# Antibody mutations at the interface with rice ORR41

The target was the two-component response regulator ORR41 from Oryza sativa subsp. japonica.

Target sequence: MARKMIRVLLVEDEEINRVVARAALKAAGGGDVVDEAENGEVAVQRVRDAAAPYDLVLMDKQMPVMDGHEATRRIRGMGVTTPIVAVSSDGLPADVDAFITAGADDFTSKPLSKEKLGVILAKFRLA

Starting antibody Fv (heavy chain H: and light chain L:, each numbered sequentially): VH: EVQLVQSGAEVKKPGESLKISCKGSGYTFTDTFLGWVRQMPGKGLEWMGIINPKFDFIRYSPSFQGQVTISADKSITTAYLQWSSLKASDTAMYYCARVLSTPKSLIYDLWGQGTLVTVSS VL: DIVMTQTPLSSPVTLGQPASISCRSSQSLLNPHGINLLSWLQQRPGQPPRLLIYEASKRFSGVPDRFSGSGAGTDFTLKISRVEAEDVGVYYCMQLQQPPFTFGGGTKVEIK

The two are predicted to dock like this:
């Protein structure tokens, strides 16, 4: 059987953080296709327009235009059950709770690493 | 009591417009989705589309895109299905259903009684 | 689109005997959360559909325990352990893995 490509939506407003995340995804074996969104509004549009569903969304908390909480709510508001993992610099308990309430499945801290992404990929049955 | 109550049966002629309704009660209307399903006489079930009234997000089955309009009015907890110009082939039973959505799952847990639409000359 | 294939098309059953309905999907219904997004619906004559089983094997509230669902991935089964007169009707599987959501063609259960 042909290997299924893992499609990831990386939502992060700073280019350097996107570069770090892509490198970590590649090292963890989960970055066959990585689409990028620089804010929540673009992320919602990507999910709406995707020809094939994403397998994983990595969602930064703070972004201009539309933050990660609102983007998460809107993606769930489309009936999408793709795993959404919140990514934040400071992991405060209230922030984690807010993301879970918005519909995120998990949370991780920056910087993204091979090890953190490996745990995430295994949790959601991704190669 | 949690229920979906649909508008009554309709008898129409080809070319006429029609708007049928599905009123939800006994639950928070904006916490769930509402879906529409067609059943042609003697046939199986066909998914037409779904609406999230909270965000006014609508998704249509490709088979029904451009053929019907799905909408909702949150202030009266009612969803609608409408045609601008009916065809005889639109003769069918139309069901609405409540859809519970979590980040992990979707569940069509509550169904309306159905609205029979008959379109004939 | 995910194609749902139900067998048999008709299941005449002696009252009190078991019935078994198969549903196969063209793609896996197992999602990344470990949940099979497959529901079973019952439609009695002249009535709307009614949810019996969700997530492949979870019995909905108020559904008698003679109804059970099993299976994973692409192969699913609904069983009625002892068919009663009130179980006459058409049974549908429905996939909720991805839009457009699709139904099997239906299985008519009737008493011999």
């Amino acid at each position: 059987m042909a290997r299924k490509m893992i499609r990831v939506l990386l939502v992060e407003d700073e280019e350097i953080n996107r570069v770090v995340a892509r490198a970590a995804l590649k090292a963890a074996g989960g970055g066959d296709v990585v689409d990028e969104a620089e804010n929540g509004e673009v992320a919602v549009q990507r999910v709406r327009d995707a020809a094939a569903p994403y397998d994983l969304v990595l969602m930064d908390k703070q972004m201009p235009v539309m933050d990660g909480h609102e983007a998460t709510r809107r993606i769930r508001g489309m009936g999408v059950t793709t795993p959404i993992v919140a990514v934040s610099s400071d992991g405060l308990p209230a922030d984690v709770d807010a993301f879970i309430t918005a519909g995120a499945d998990d949370f991780t801290s920056k910087p993204l690493s091979k090890e953190k992404l490996g745990v995430i990929l295994a949790k959601f049955r991704l190669a | 009591e949690v229920q979906l109550v649909q508008s009554g049966a309709e008898v129409k002629k080809p070319g006429e417009s029609l708007k049928i309704s599905c009123k939800g009660s006994g639950y928070t209307f904006t916490d769930t989705f509402l879906g529409w399903v067609r059943q042609m006489p003697g046939k199986g079930l066909e998914w037409m589309g779904i609406i999230n009234p909270k965000f006014d997000f609508i998704r249509y089955s490709p088979s029904f895109q451009g053929q019907v309009t799905i909408s909702a009015d949150k202030s009266i907890t009612t969803a609608y299905l409408q045609w601008s110009s009916l065809k005889a082939s639109d003769t069918a039973m139309y069901y609405c259903a409540r859809v519970l959505s979590t980040p992990k799952s979707l569940i069509y847990d509550l169904w309306g009684q159905g609205t029979l639409v008959t379109v004939s000359s | 689109d995910i194609v749902m294939t139900q067998t048999p098309l008709s299941s005449p059953v002696t009252l009190g005997q078991p019935a078994s309905i198969s549903c196969r999907s063209s793609q896996s219904l197992l999602n990344p959360h470990g949940i099979n997004l497959l529901s079973w619906l019952q439609q009695r004559p002249g009535q709307p559909p009614r949810l019996l089983i969700y997530e492949a094997s979870k019995r909905f509230s108020g559904v008698p325990d003679r109804f059970s669902g099993s299976g994973a991935g692409t192969d699913f089964t609904l069983k009625i352990s002892r068919v009663e007169a009130e179980d006459v009707g058409v049974y549908y599987c429905m996939q909720l893995q991805q839009p457009p959501f699709t139904f099997g063609g239906g299985t008519k259960v009737e008493i011999k």

All structures and effects described here came from a computational model's assessment of the interface, and none was measured.

## H:F57W

H:F57W, in CDR-H2, was predicted to impair binding severely relative to the starting antibody, which was the template (the best design so far). The phenylalanine had rested against M78 in a target helix; residues without a prefix belong to the target. With tryptophan, the complex could not be modelled reliably, perhaps because the larger ring did not fit there.

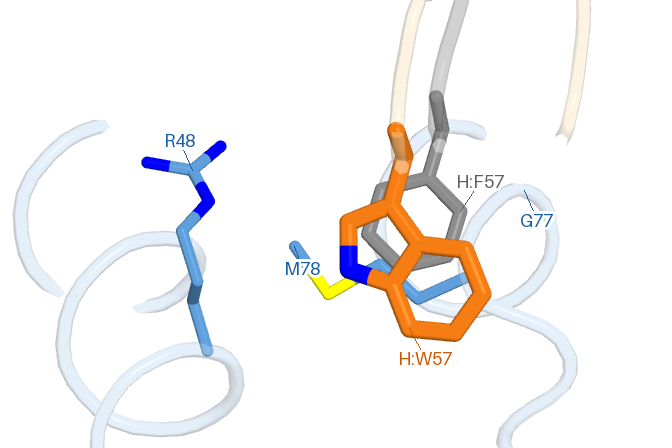
H:F57W beside R48, G77 and M78, with the old side chain gray, the new one orange and target residues blue. Dashes in these pictures mark polar contacts in a single prediction; only those that persist from model to model count as bonds in the text.

## H:P103S+L:P32V+L:H33F

This combination was predicted to impair binding greatly. In CDR-H3, H:P103 had packed against R76 and G103. In CDR-L1, L:P32 had met P83 and F124, while L:H33 lay against P83 and D105 and hydrogen-bonded to the T81 backbone. No dependable arrangement replaced these contacts. Phenylalanine cannot make the histidine's side-chain hydrogen bond, and removing prolines can loosen loops, but the causes could not be separated.

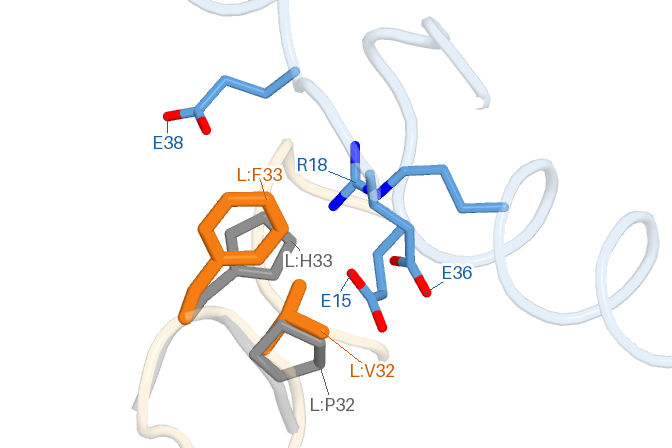
L:H33F and L:P32V with E15, R18, E36 and E38, the old binder superimposed on the new pose.

## H:N52Q

Although conservative, H:N52Q was predicted to impair binding sharply. The CDR-H2 asparagine had hydrogen-bonded to the backbone of G77, and glutamine left the antibody's placement uncertain. The extra methylene probably carried the amide past its partner, since a helical backbone has little freedom to follow.

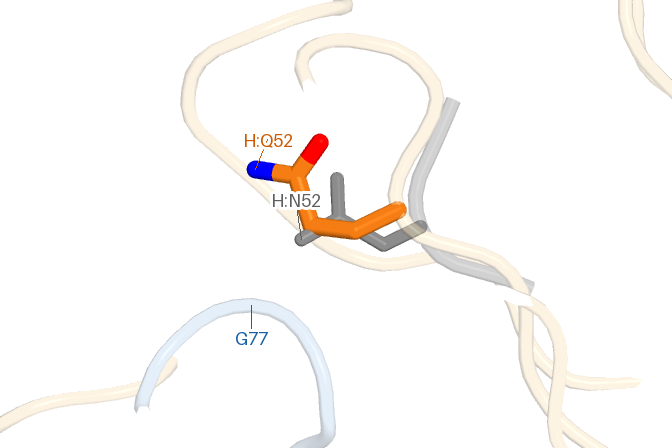
H:N52Q beside target G77.

## H:F33H+H:F57L+L:P32S

Together, these mutations were predicted to impair binding heavily. H:F33 in CDR-H1 had covered G77, M78 and G79, with H:F57 also on M78 and L:P32 on P83 and F124. The design gave no credible complex. Each replacement was smaller or more polar, so a loss of nonpolar packing was plausible, though no single mutation could be blamed.

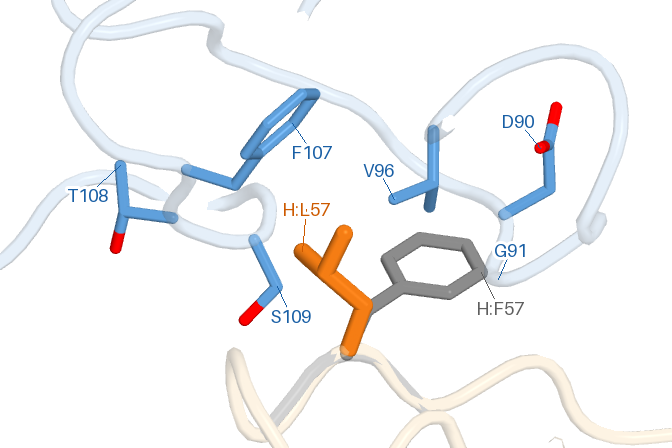
H:F57L with D90, G91, V96, F107, T108 and S109, the old binder superimposed on the new pose.

## H:S101Y

H:S101Y, in CDR-H3, was predicted to improve binding. Serine had only grazed R76 and G79. Tyrosine packed against R76, G79 and V80 and hydrogen-bonded to the V80 backbone. Its long ring and polar tip apparently suited the place where the target helix gave way to a loop. This design became the template.

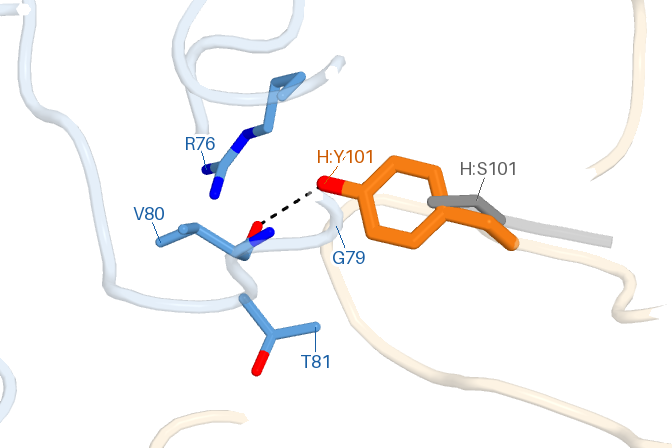
H:S101Y among R76, G79, V80 and T81.

## H:Y101S+H:T102S+L:P32G

This design was predicted to leave binding essentially unchanged. Returning to H:S101 gave up the tyrosine's packing and hydrogen bond, and H:S102 brushed T81 as threonine had. L:G32 traded the proline's packing for light contact with P83, K123, F124 and R125. New packing elsewhere may have compensated: H:F55 on R74, H:L106 on G79 and L:Q98 on P53. The template was retained, with H:Y101.

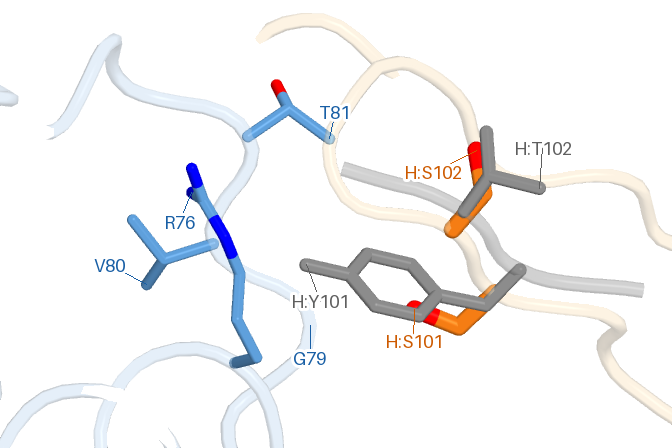
H:Y101S and H:T102S near R76, G79, V80 and T81.

## H:N52Y

Tyrosine in place of H:N52 was predicted to impair binding severely. The asparagine had both packed against G77 and bonded to its backbone, whereas the mutant had no well-defined docking position. Glycine lets a partner approach closely, and such an approach probably left no room for a ring.

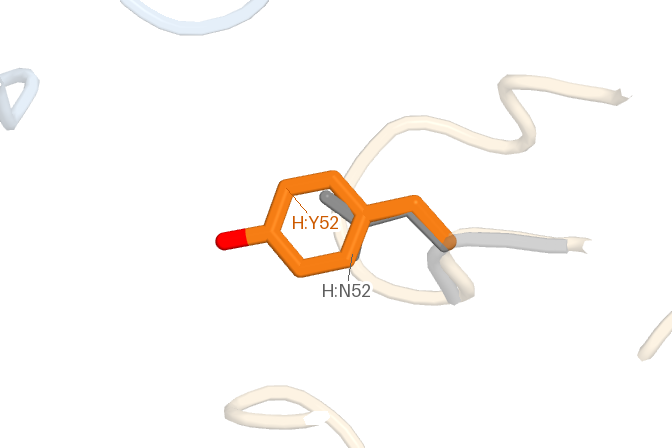
H:N52Y, with the old binder superimposed on the new pose and no target residue near enough to draw.

## H:F33Y

H:F33Y added just a hydroxyl, yet was predicted to impair binding greatly. Phenylalanine had lain across G77, M78 and G79, but the tyrosine design could not be placed with confidence. The hydroxyl may have crowded this surface or been buried without a hydrogen-bonding partner.

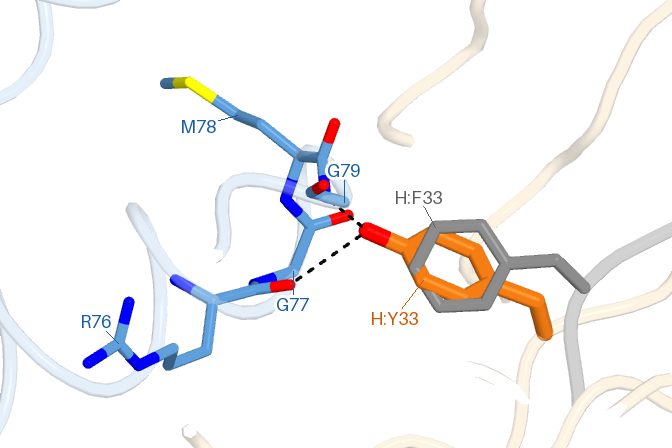
H:F33Y beside R76, G77, M78 and G79.

## H:F57Y+L:H33F+L:I35Y

These aromatic replacements were predicted to impair binding strongly. They altered the ring on M78, removed the histidine that bonded to T81, and enlarged L:I35, a CDR-L1 residue with no lasting target contact. The resulting complex was too uncertain to interpret. Loss of the T81 bond was one possible cause, and added bulk another.

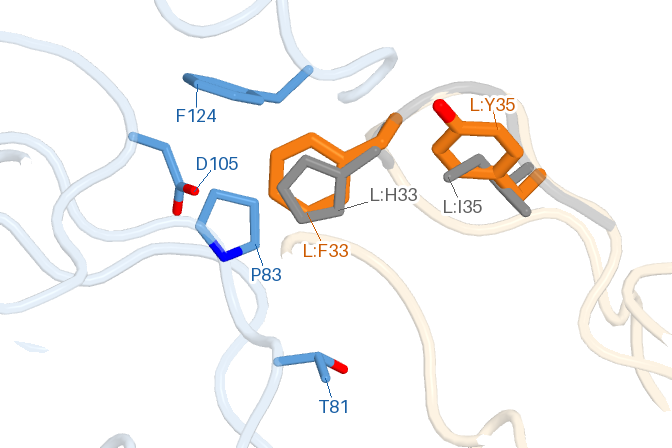
L:H33F and L:I35Y with T81, P83, D105 and F124.

## H:Y101E

H:Y101E was predicted to impair binding by a wide margin. The tyrosine's contacts with R76, G79 and V80 gave way to an unreliable model. Although R76 offered an opposite charge, a carboxylate is costly to strip of water and may have been poorly suited to the neighbouring backbone.

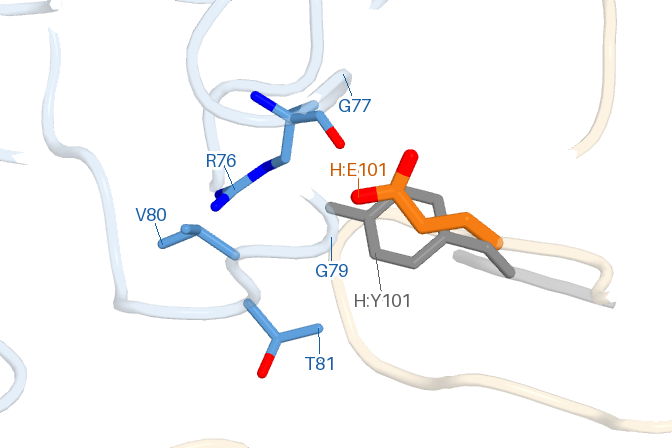
H:Y101E with R76, G77, G79, V80 and T81.

## H:F33H+H:Y101S+L:P32N

This set of mutations was predicted to impair binding severely. It replaced both H:F33 and H:Y101 along the stretch from R76 to V80, as well as the proline on P83 and F124, and no trustworthy complex emerged. Because H:S101 had been tolerated earlier, the reversion alone seemed an unlikely explanation. A polar histidine beside M78 was a possible culprit, but was not tested alone.

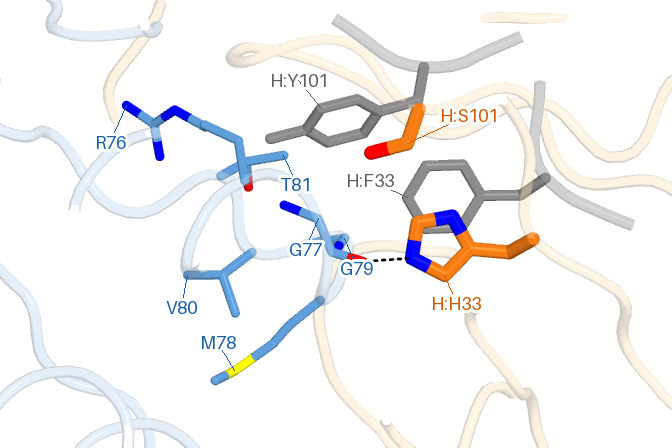
H:F33H and H:Y101S along target residues R76 to T81.

## H:N52R

Arginine at H:N52 was predicted to impair binding drastically. The asparagine's close fit against G77 had no reliable counterpart in the mutant. Glutamine, tyrosine and arginine differ in chemistry but all outsize asparagine, which suggested that space was the constraint here.

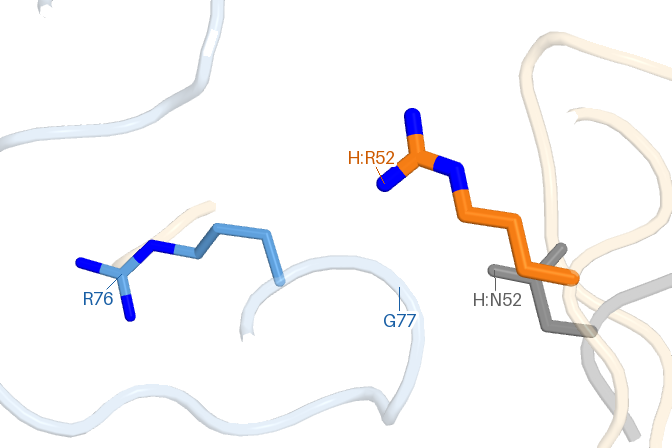
H:N52R near R76 and G77.

## H:Y101V

H:Y101V was predicted to impair binding greatly. Valine lacked the reach and hydroxyl with which tyrosine had engaged V80, and the binding geometry became uncertain. Lost reach could not be the whole reason, because serine had been tolerated. A branched, wholly nonpolar side chain may also have disturbed CDR-H3.

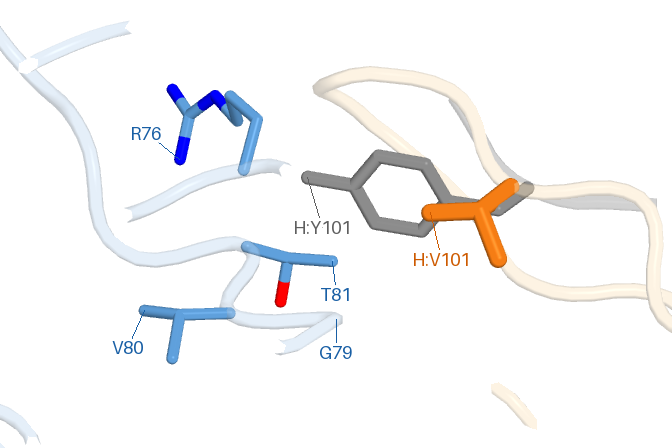
H:Y101V beside R76, G79, V80 and T81.

## L:G34Q

In CDR-L1, L:G34Q was predicted to impair binding sharply. Glycine had made only glancing contact with R125, yet glutamine yielded no convincing complex. So slight a contact did not explain the loss; the loop may have needed glycine's small size or backbone freedom to position L:H33.

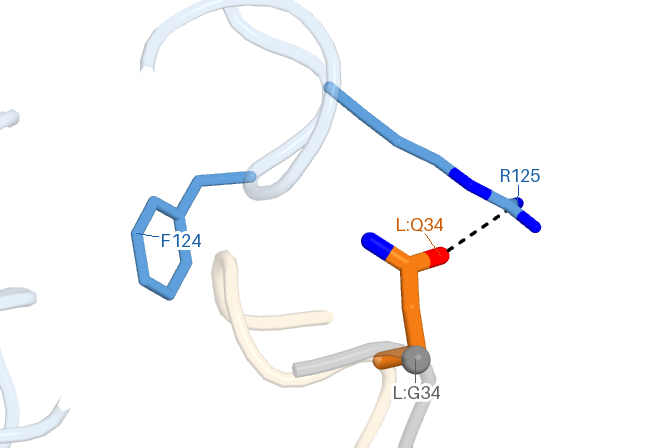
L:G34Q near F124 and R125.

## L:F101H

L:F101H, in CDR-L3, was predicted to improve binding. Neither side chain touched the target consistently. Elsewhere, H:F55 gained packing on R74, while H:Y101 gained G77 and lost its packing on G79 and V80 and its bond to V80. These exchanges did not clearly explain the gain, which may have come from an indirect adjustment of the loops. The design became the template, carrying H:S101Y+L:F101H.

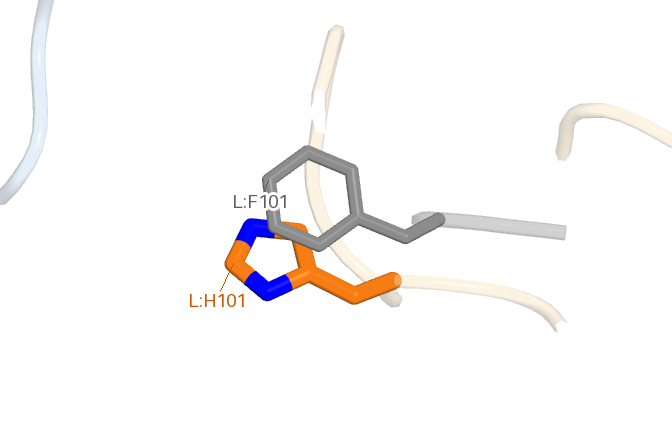
L:F101H, with no target residue near enough to draw.

## H:S105N+L:H33F+L:G34E

Against the new template, this combination was predicted to impair binding heavily. H:S105 in CDR-H3 had skimmed T81, L:G34 had skimmed R125, and L:H33 had bonded to T81 while lying against P83 and D105. The mutant's contacts could not be established. Either light-chain mutation could have been responsible, given earlier losses involving those positions, and H:S105N was not ruled out.

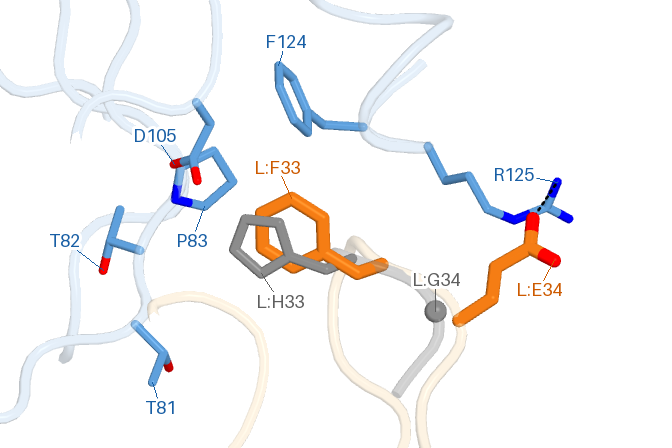
L:H33F and L:G34E with T81, T82, P83, D105, F124 and R125.

## H:K104Y

H:K104Y, in CDR-H3, was predicted to impair binding severely. Lysine had lightly touched T81 and D105. Tyrosine kept only the touch on T81, while the L:P32 backbone gained a hydrogen bond to R125. These small changes did not account for so large an effect, although the lysine's attraction to acidic D105 may have mattered even without close packing.

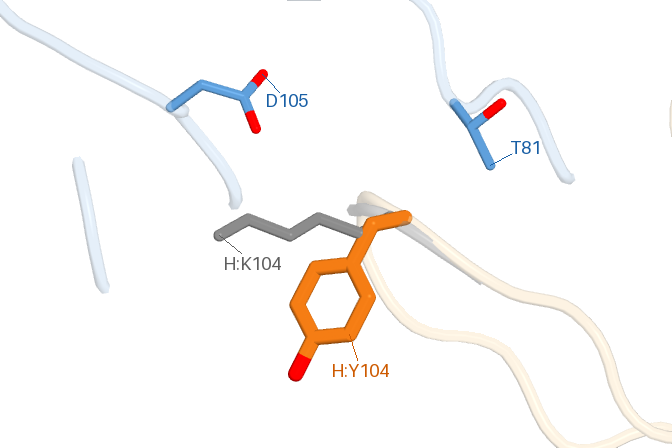
H:K104Y near T81 and D105.

## H:F33L+H:T102N+L:P32N

This design was predicted to improve binding greatly. H:L33 only brushed G77, M78 and G79, where phenylalanine had packed, and H:N102 kept a faint contact with T81. L:N32 preserved the proline's packing on P83 and F124 and added a hydrogen bond to the F124 backbone. In CDR-H2, the H:I58 backbone now bonded to R48, and H:R59 bonded to the R48 backbone.

The smaller leucine may have let CDR-H2 settle toward R48, but no mutation could be credited individually, and L:P32N had also appeared in a much poorer design. All three were carried into the template.

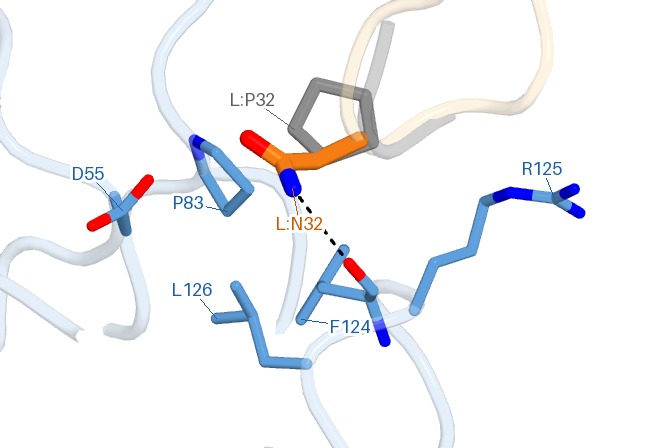
L:P32N with D55, P83, F124, R125 and L126.

## The resulting antibody

The last design was the best overall. It carried H:F33L+H:S101Y+H:T102N+L:P32N+L:F101H, was modelled with a confident interface, and was predicted to bind far better than the starting antibody.

Final sequence: VH: EVQLVQSGAEVKKPGESLKISCKGSGYTFTDTLLGWVRQMPGKGLEWMGIINPKFDFIRYSPSFQGQVTISADKSITTAYLQWSSLKASDTAMYYCARVLYNPKSLIYDLWGQGTLVTVSS VL: DIVMTQTPLSSPVTLGQPASISCRSSQSLLNNHGINLLSWLQQRPGQPPRLLIYEASKRFSGVPDRFSGSGAGTDFTLKISRVEAEDVGVYYCMQLQQPPHTFGGGTKVEIK

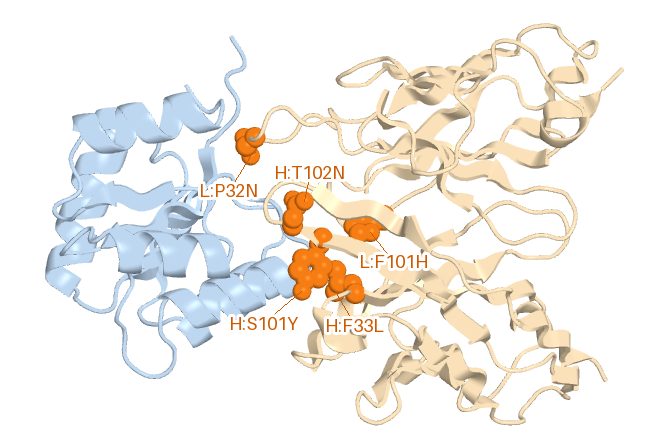
The whole final complex, with the target pale blue, the binder pale orange and side chains that differ from the start as orange spheres.

## What the predictions favored against ORR41

The predictions favored a close heavy-chain fit around R73 to M78. This involved a compact amide at H:N52 for the G77 backbone, a ring at H:F55 against R73, R74 and G77, and another at H:F57 against M78 and R48. H:Y101 and H:P103 both packed against R76, while H:I58 and H:R59 extended the interface through hydrogen bonds with R48. Nonpolar phenylalanine or leucine was accommodated at heavy-chain position 33.

In the light chain, the favored side chains combined packing with hydrogen bonds to the target backbone: L:N32 at F124 and L:H33 at T81, both resting on P83. L:H101 helped without steady contact of its own.

The single mutations to avoid were larger residues at H:N52, tryptophan at H:F57, tyrosine at H:F33, and glutamate or valine at H:Y101. L:G34Q and H:K104Y showed that even lightly contacting positions could be costly to change. Every design containing L:H33F or H:F33H also fared badly, although neither mutation was tested alone.